# Editing an antibody Fv against an archaeal uL30-like protein

The surface covered by this antibody Fv centres on a helix with both nonpolar and charged side chains. It extends to the loop leading into that helix, neighbouring strands and a loop from later in the chain. The target is the large ribosomal subunit protein uL30-like ferredoxin-like fold domain-containing protein from Candidatus Pacearchaeota. All structures and binding changes described here are computed, not measured.

Target sequence: MIAVIRIKGQVKVRRDFEDTLNRLRLKKKYSCIVIENPKKEELGMIEKVRDFVAFGEIDSETYKKLIEARGKFSKSKTHFRLHPPRKGIESKKHFGVGKGVLGNNGKEINKLIMRML

Starting design: VH: EVQLLESGGGLVQPGGSLRLSCAASGLTSDDDVLTWVRQAPGKGLEWVSGIIEILRLPYYADSVKGRFTISRDNSKNTLYLQMNSLRAEDTAVYYCAKSAFEDMAIDYWGQGTLVTVSS VL: DIQMTQSPSSLSASVGDRVTITCRSSQGINNDLAWYQQKPEKAPQSLIYAASRLFSGVPSRFSGSGSGTDFTLTISNLQPEDFATYYCQQVYSIPLTFGGGTKVEIK

Here is the predicted structure of the unmutated complex.
Amino acid sequence: MIAVIRIKGQVKVRRDFEDTLNRLRLKKKYSCIVIENPKKEELGMIEKVRDFVAFGEIDSETYKKLIEARGKFSKSKTHFRLHPPRKGIESKKHFGVGKGVLGNNGKEINKLIMRML
Amino acid sequence: EVQLLESGGGLVQPGGSLRLSCAASGLTSDDDVLTWVRQAPGKGLEWVSGIIEILRLPYYADSVKGRFTISRDNSKNTLYLQMNSLRAEDTAVYYCAKSAFEDMAIDYWGQGTLVTVSS
Amino acid sequence: DIQMTQSPSSLSASVGDRVTITCRSSQGINNDLAWYQQKPEKAPQSLIYAASRLFSGVPSRFSGSGSGTDFTLTISNLQPEDFATYYCQQVYSIPLTFGGGTKVEIK
């Protein structure tokens, strides 16, 4: 089960990236999607926008807490609006570089999500 | 020319562990998809696990999730499958396979390595 | 998960025959279907991708068709080396599930 969080906002985003983000339902900064059984097309779209999002493997405990905190406005329980992360992030840096979160966070995505509830 | 060679199969007791290796040569792209496919004796093919190299995203069949871990060492061009908490139903020939990211259909198969889980 | 149903489970045919194997998916998969051939005691060999496109080196007597949920593999002018088990696989959505296989026996 993969979670994908839009980190970069809409300003000065090239149209093809914005179109891909919109197809993933990631229209606004800090929107989050959860995909249990990804299609190959969804994996391709995540790859294309990997410099605009944080993604990783969400566990069932974090998913349950995500639904409890943010699920009131999610009909499918697969799309959520998150708050800005507590203690901040470096929105232009990748995971592993300082406080960067872009790209693959692996299982650390669960900690990031908990900071954004 | 892509070549895939599996190793590490053998006999193991239930509850045991085993690590399979797949030596890959001729892989020239970051977007190759490497997978494990297994076949129990007299049975059909079953997709087990895959990794998308450029995203470093591992995927697992429900039957092995939490017990198996796929990984790749790019410096050695080697794909691994760490198998823990093995069960009798994990007995199979395990094939290493490669596909292109844009089309996930397998274009190269290894020859397979036999894993037998038995008391 | 997408279920893949192959039929028949086995068939017998003579050299020179035309045989047809079907594969049905439990939901639409566009043309994201592959076919593989497996001879006894051997690794699988890739035949077809994208429902209808032959892999390099595959004889032209093999053809694939279909889209959506219903797919066929056709072997025209069956040869002795074509006795094997044939598998379909959907490559539309993870997990990338296989069909149950169709064993083709030569009379």

Binder residues are labelled HC (heavy chain) or LC (light chain), and residues without these labels belong to the target. Numbering is sequential along each chain and follows no antibody scheme.

In the starting model, the second and third HC loops cover target L43, G44 and E47 on the helix, and the second also reaches I2, F55 and N104. The LC meets target P38, K39 and K40, with a salt bridge from LC D32 to K40. Each variant is compared with the parent sequence, meaning the best design so far.

## HC F101Y

HC F101, in CDR-H3, rests against target L43 and G44. Predicted engagement of the target wanes with tyrosine here, and the parent sequence stands.

The variant cannot be placed reliably on the target, so its contacts are unknown. The added hydroxyl may be costly to bury against a leucine and a glycine, neither of which offers a polar side chain.

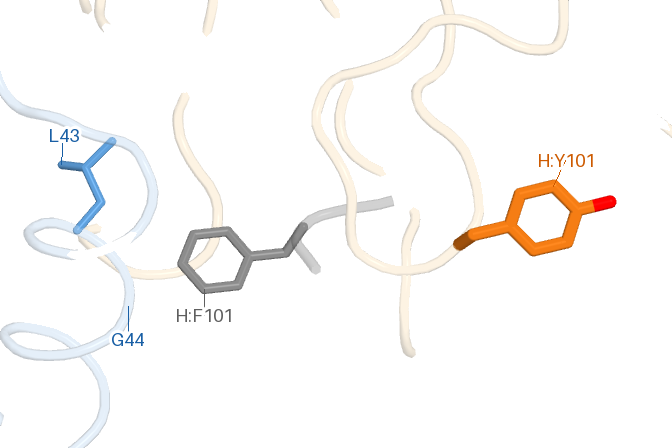
HC F101Y is overlaid on the parent pose, with the old side chain gray, the new one orange and target L43 and G44 blue. Dashes in these pictures mark polar contacts in a single prediction; the text goes by what most predictions agree on, which may be fewer bonds.

## HC F101I/LC S93D

Isoleucine replaces the HC ring over target L43 and G44, while aspartate replaces a CDR-L3 serine touching K39. In a word, the prediction is worse, and neither edit is kept.

No dependable binding geometry emerges. Isoleucine may cover the flat surface at the glycine less well than phenylalanine does, but the two edits cannot be judged separately.

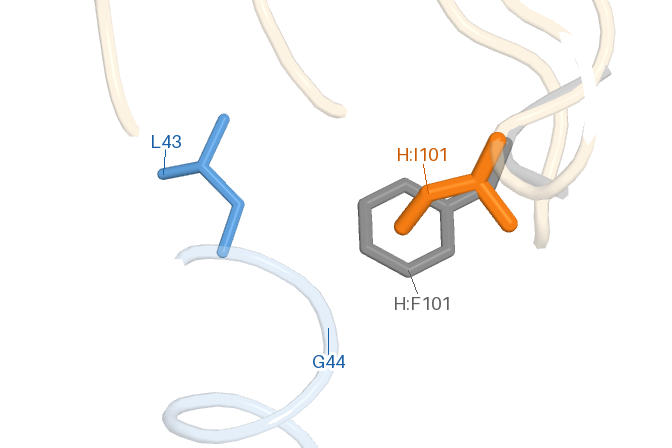
HC F101I is overlaid on the parent pose beside target L43 and G44.

## LC P95L

LC P95, in CDR-L3, only grazes target N37. Carrying leucine, the Fv is predicted to bind more weakly than the parent sequence, so proline stays.

The modelled placement is uncertain, and so faint an original contact explains little. Proline restricts the backbone and may shape the loop so that LC Y92 and LC I94 can form their backbone hydrogen bonds.

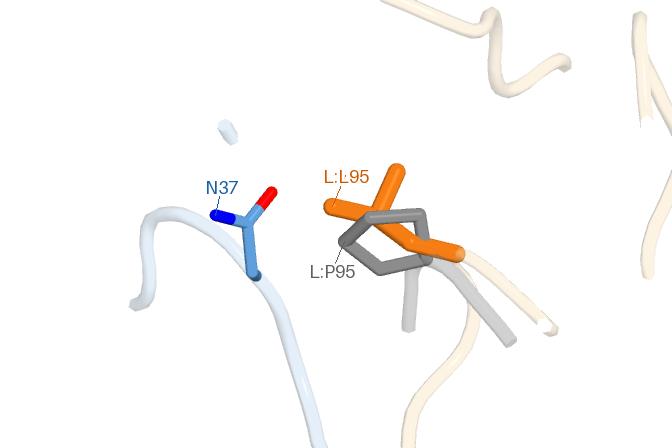
LC P95L is shown near target N37.

## HC L55D

HC L55, in CDR-H2, lies against target E47 and makes a backbone hydrogen bond to N104. Checked in silico, aspartate looks like a downgrade and is dropped.

The new contacts are unresolved. Plausibly, the edit both removes nonpolar packing and brings a negative charge close to the target glutamate.

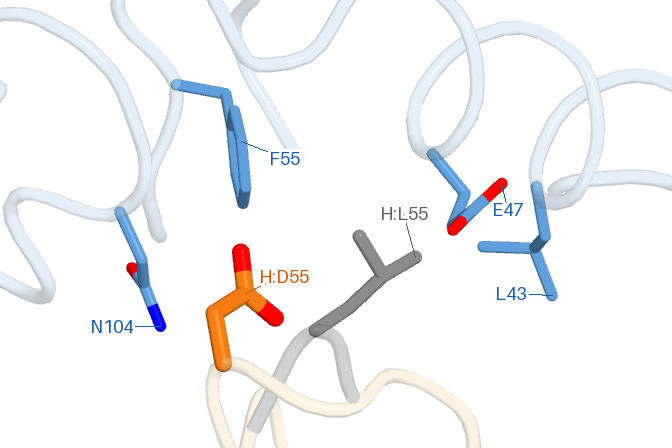
HC L55D is overlaid on the parent pose with target L43, E47, F55 and N104.

## HC I52V/HC E102H

HC I52, in CDR-H2, touches target L43, while HC E102, in CDR-H3, only brushes K40. Computed engagement declines with valine and histidine, and the parent sequence is retained.

The model gives no trustworthy arrangement. Valine may fall short of L43, or histidine may forfeit a loose attraction to K40; either edit could be responsible.

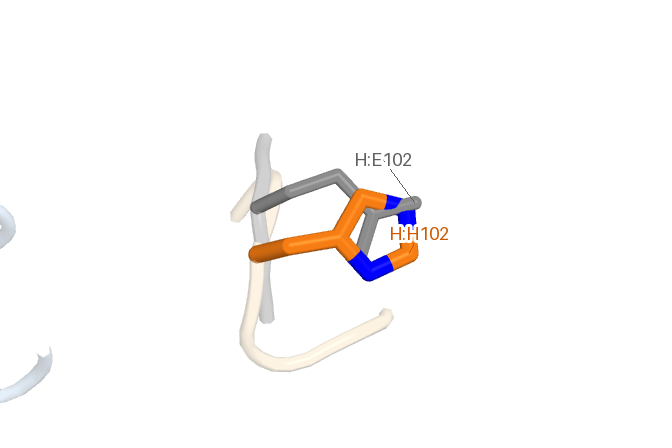
HC E102H is shown with no target residue close enough to draw.

## HC L57Y

HC L57, in CDR-H2, sits against the target strand residues I2 and F55. The one-word forecast for tyrosine is worse, so leucine remains.

How this variant docks is unclear. The nonpolar patch probably suits leucine better than a larger ring with a polar tip.

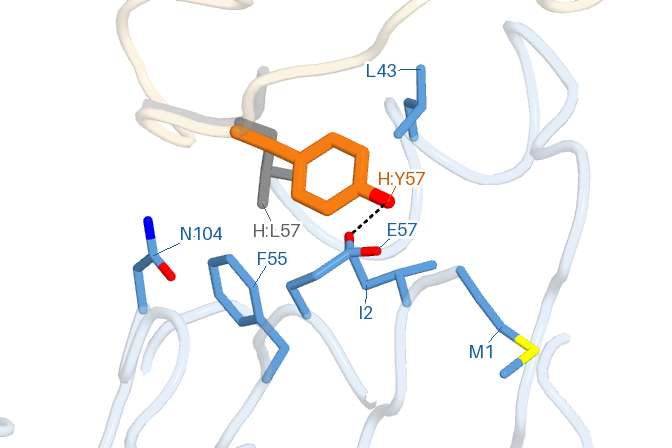
HC L57Y is shown among target residues including I2, L43, F55 and N104.

## HC R56Q

HC R56, in CDR-H2, makes a backbone hydrogen bond to target N104. With glutamine, the Fv is expected to bind about as well as the parent sequence, which stays unchanged.

The bond to N104 survives, although LC Y92 loses its hydrogen bond to K39. A contact made through the backbone probably depends little on this side chain.

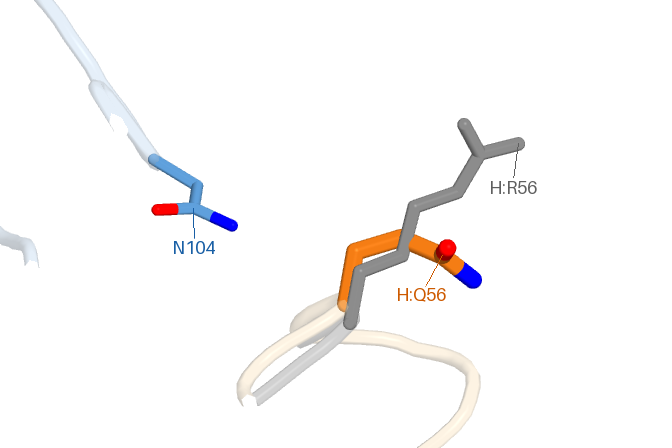
HC R56Q is shown beside target N104.

## HC Y59I

HC Y59, in CDR-H2, leans on target P38 and L43. In silico, isoleucine looks like an upgrade, and this variant becomes the parent sequence.

HC I59 makes no persistent target contact, and HC L57 loses touch with F55, so the contacts do not explain the gain. Removing the bulky ring may relieve crowding.

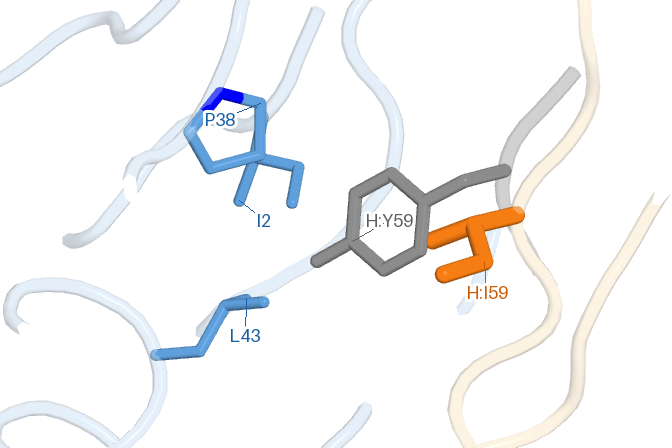
HC Y59I is shown with target I2, P38 and L43.

## HC I52F

Phenylalanine replaces the HC isoleucine that meets target L43. Modelled engagement weakens, and the edit is set aside.

The complex is too uncertain to assign contacts. The ring is nonpolar like the residue it replaces, so size or shape is the likelier problem.

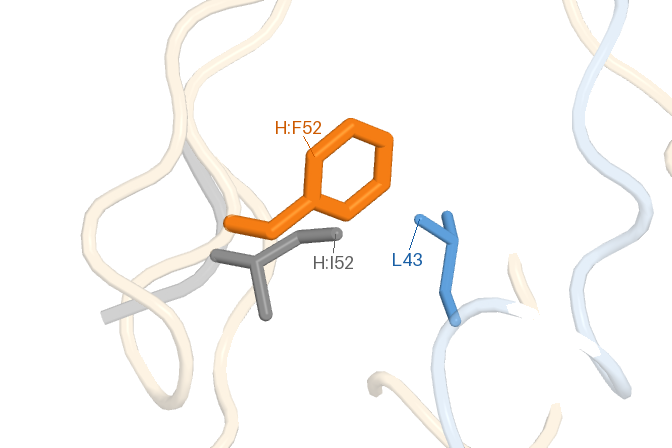
HC I52F is shown next to target L43.

## HC I52N/LC Y92S

HC I52 contacts target L43, while LC Y92, in CDR-L3, lies along K39 and shares a backbone-to-backbone hydrogen bond with K40. Put briefly, the prediction for asparagine and serine is far worse, and both are discarded.

No reliable placement is found. Asparagine puts a polar group by a leucine, and serine removes a ring that can cover the hydrocarbon part of a lysine. Either or both could account for the loss.

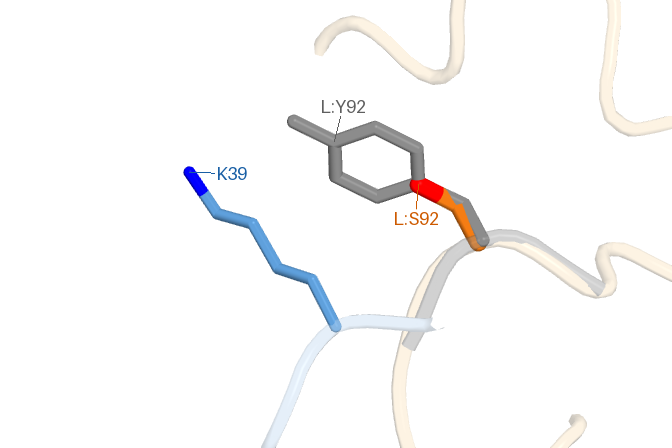
LC Y92S is overlaid on the parent pose beside target K39.

## HC D31R

HC D31, in CDR-H1, has no lasting contact with the target. Carrying arginine, the Fv is predicted to bind far more strongly, and the edit joins HC Y59I in the parent sequence.

HC R31 forms a salt bridge with target E47. The likely benefit is that a short acidic side chain, which could repel the glutamate, gives way to a basic one long enough to reach it.

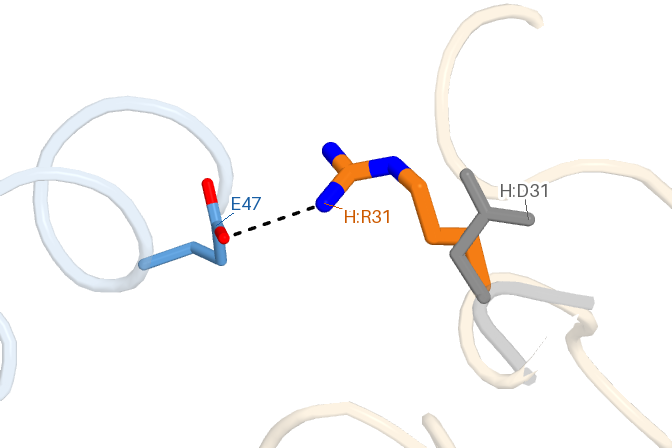
HC D31R is shown with target E47.

## HC L55V

In the current parent sequence, HC L55 touches target E47 and F55 and retains its backbone hydrogen bond to N104. By computation, valine looks like a step down and is not adopted.

Valine keeps the packing but loses the bond. Elsewhere, HC L57 regains F55, HC F101 trades E47 for K40, and HC E102 gains a backbone hydrogen bond to K40. Branching close to the backbone may shift the loop away from N104, at a cost these gains do not repay.

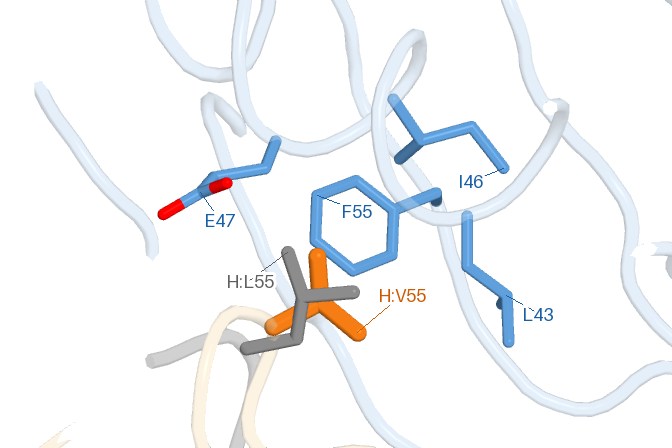
HC L55V is shown with target L43, I46, E47 and F55.

## HC L55I

Isoleucine replaces the same leucine, changing shape but not size at the contact with target E47, F55 and N104. Predicted engagement diminishes, and leucine is kept.

HC I55 touches E47, F55 and now R50, and LC I94 reaches L43, but the bond to N104 is again lost. Isoleucine and valine both branch at the β-carbon, which supports the idea that this shape disturbs the backbone contact.

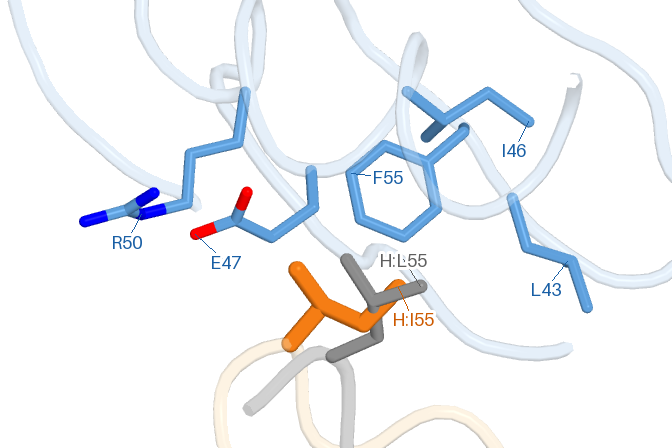
HC L55I is shown with target L43, I46, E47, R50 and F55.

## HC R56S/HC M104W

HC R56 bonds through its backbone to target N104, and HC M104, in CDR-H3, rests on K40. In a word, the prediction for serine and tryptophan is better, and both enter the parent sequence.

HC S56 preserves the hydrogen bond, while HC W104 spans K40 and L43. HC L55 gains contact with L43 as HC I52 loses it. The broad indole ring may cover the helix more fully, although neither edit is tested alone.

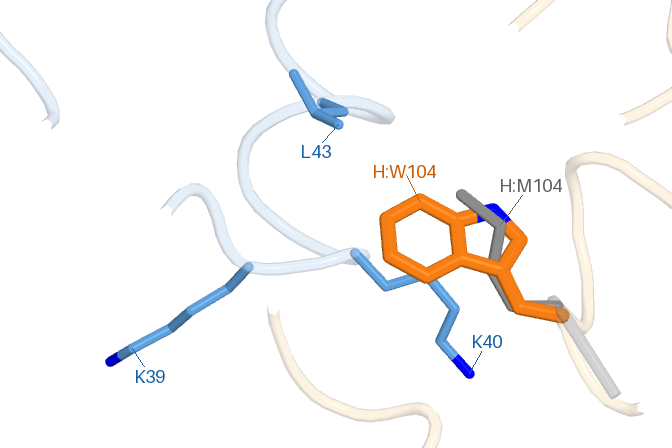
HC M104W is shown with target K39, K40 and L43.

## LC I94Y

LC I94, in CDR-L3, sits against target P38, and their backbones share a hydrogen bond. Carrying tyrosine, the Fv is expected to bind far more weakly than the parent sequence, so isoleucine stays.

Tyrosine keeps these contacts, reaches L43 and adds a backbone hydrogen bond to N37. HC I52 and HC I54 also gain L43, but HC L55 exchanges L43 for I46, and HC F101 loses L43 and G44. The larger ring seems to win its contacts by disrupting HC packing on the helix.

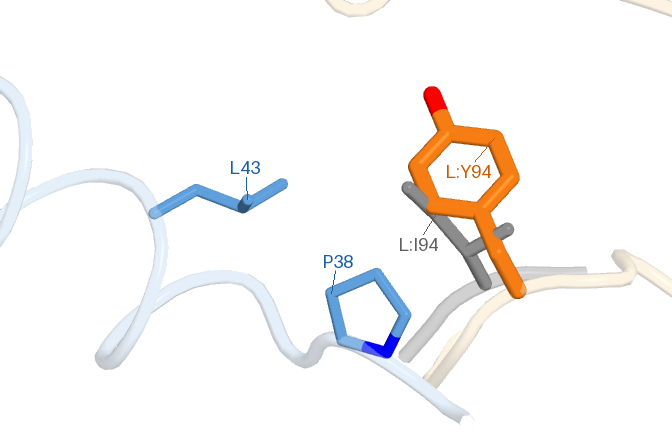
LC I94Y is shown beside target P38 and L43.

## HC L57Q

Glutamine replaces HC L57, which now touches target I2. Checked in silico, this looks like a large downgrade, and the parent sequence stands.

The model cannot settle on a binding geometry. As with tyrosine here, a polar group is probably a poor match for the nonpolar strand surface.

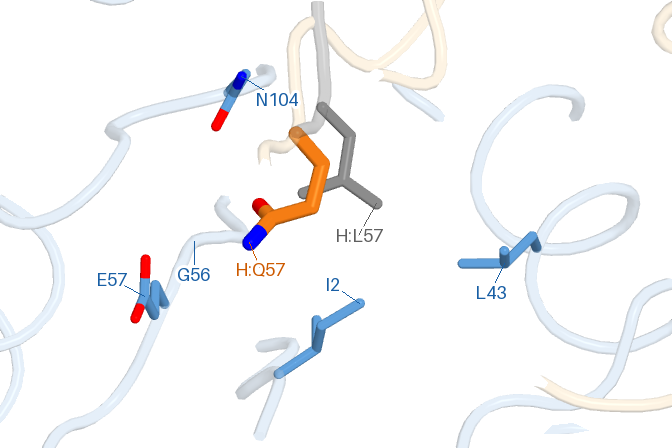
HC L57Q is shown with target I2, L43, G56, E57 and N104.

## The final design and what the target favors

The best design carries HC D31R/HC R56S/HC Y59I/HC M104W. It is predicted to bind far better than the starting design, and its interface is modelled with confidence.

Final design: VH: EVQLLESGGGLVQPGGSLRLSCAASGLTSDRDVLTWVRQAPGKGLEWVSGIIEILSLPIYADSVKGRFTISRDNSKNTLYLQMNSLRAEDTAVYYCAKSAFEDWAIDYWGQGTLVTVSS VL: DIQMTQSPSSLSASVGDRVTITCRSSQGINNDLAWYQQKPEKAPQSLIYAASRLFSGVPSRFSGSGSGTDFTLTISNLQPEDFATYYCQQVYSIPLTFGGGTKVEIK

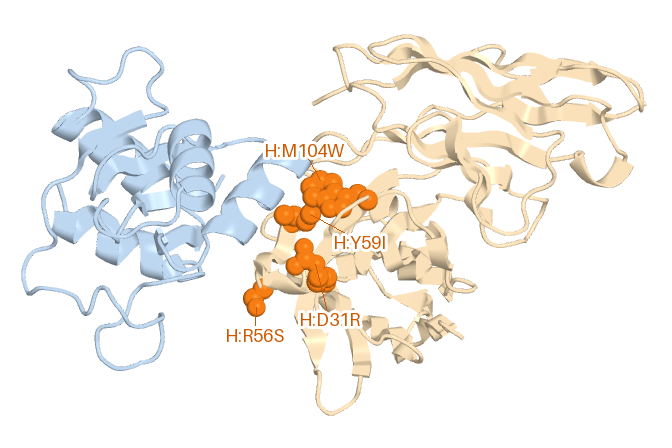
The whole final complex shows the target in pale blue, the binder in pale orange and the side chains that differ from the start as orange spheres.

The predictions favor nonpolar cover over the target helix, flanked by complementary charges. Aromatic HC F101 and HC W104 cover the region around L43, while basic HC R31 pairs with E47 and acidic LC D32 with K40. Leucine is preferred at HC 55, where it combines packing with a backbone bond to N104, and at HC 57, against I2. HC 56 appears more tolerant, and HC 59 does better with isoleucine than with tyrosine. LC Y92 and LC I94 hold the target stretch from P38 to K40 through packing and backbone hydrogen bonds, probably supported by LC P95.

The predictions disfavor acidic or β-branched residues at HC 55, polar groups at HC 57, an added hydroxyl at HC 101, leucine at LC 95, and large rings at HC 52 or LC 94. They also suggest that extra contacts are a poor trade when they cost the HC L55 bond to N104 or the fit of HC F101 against the helix.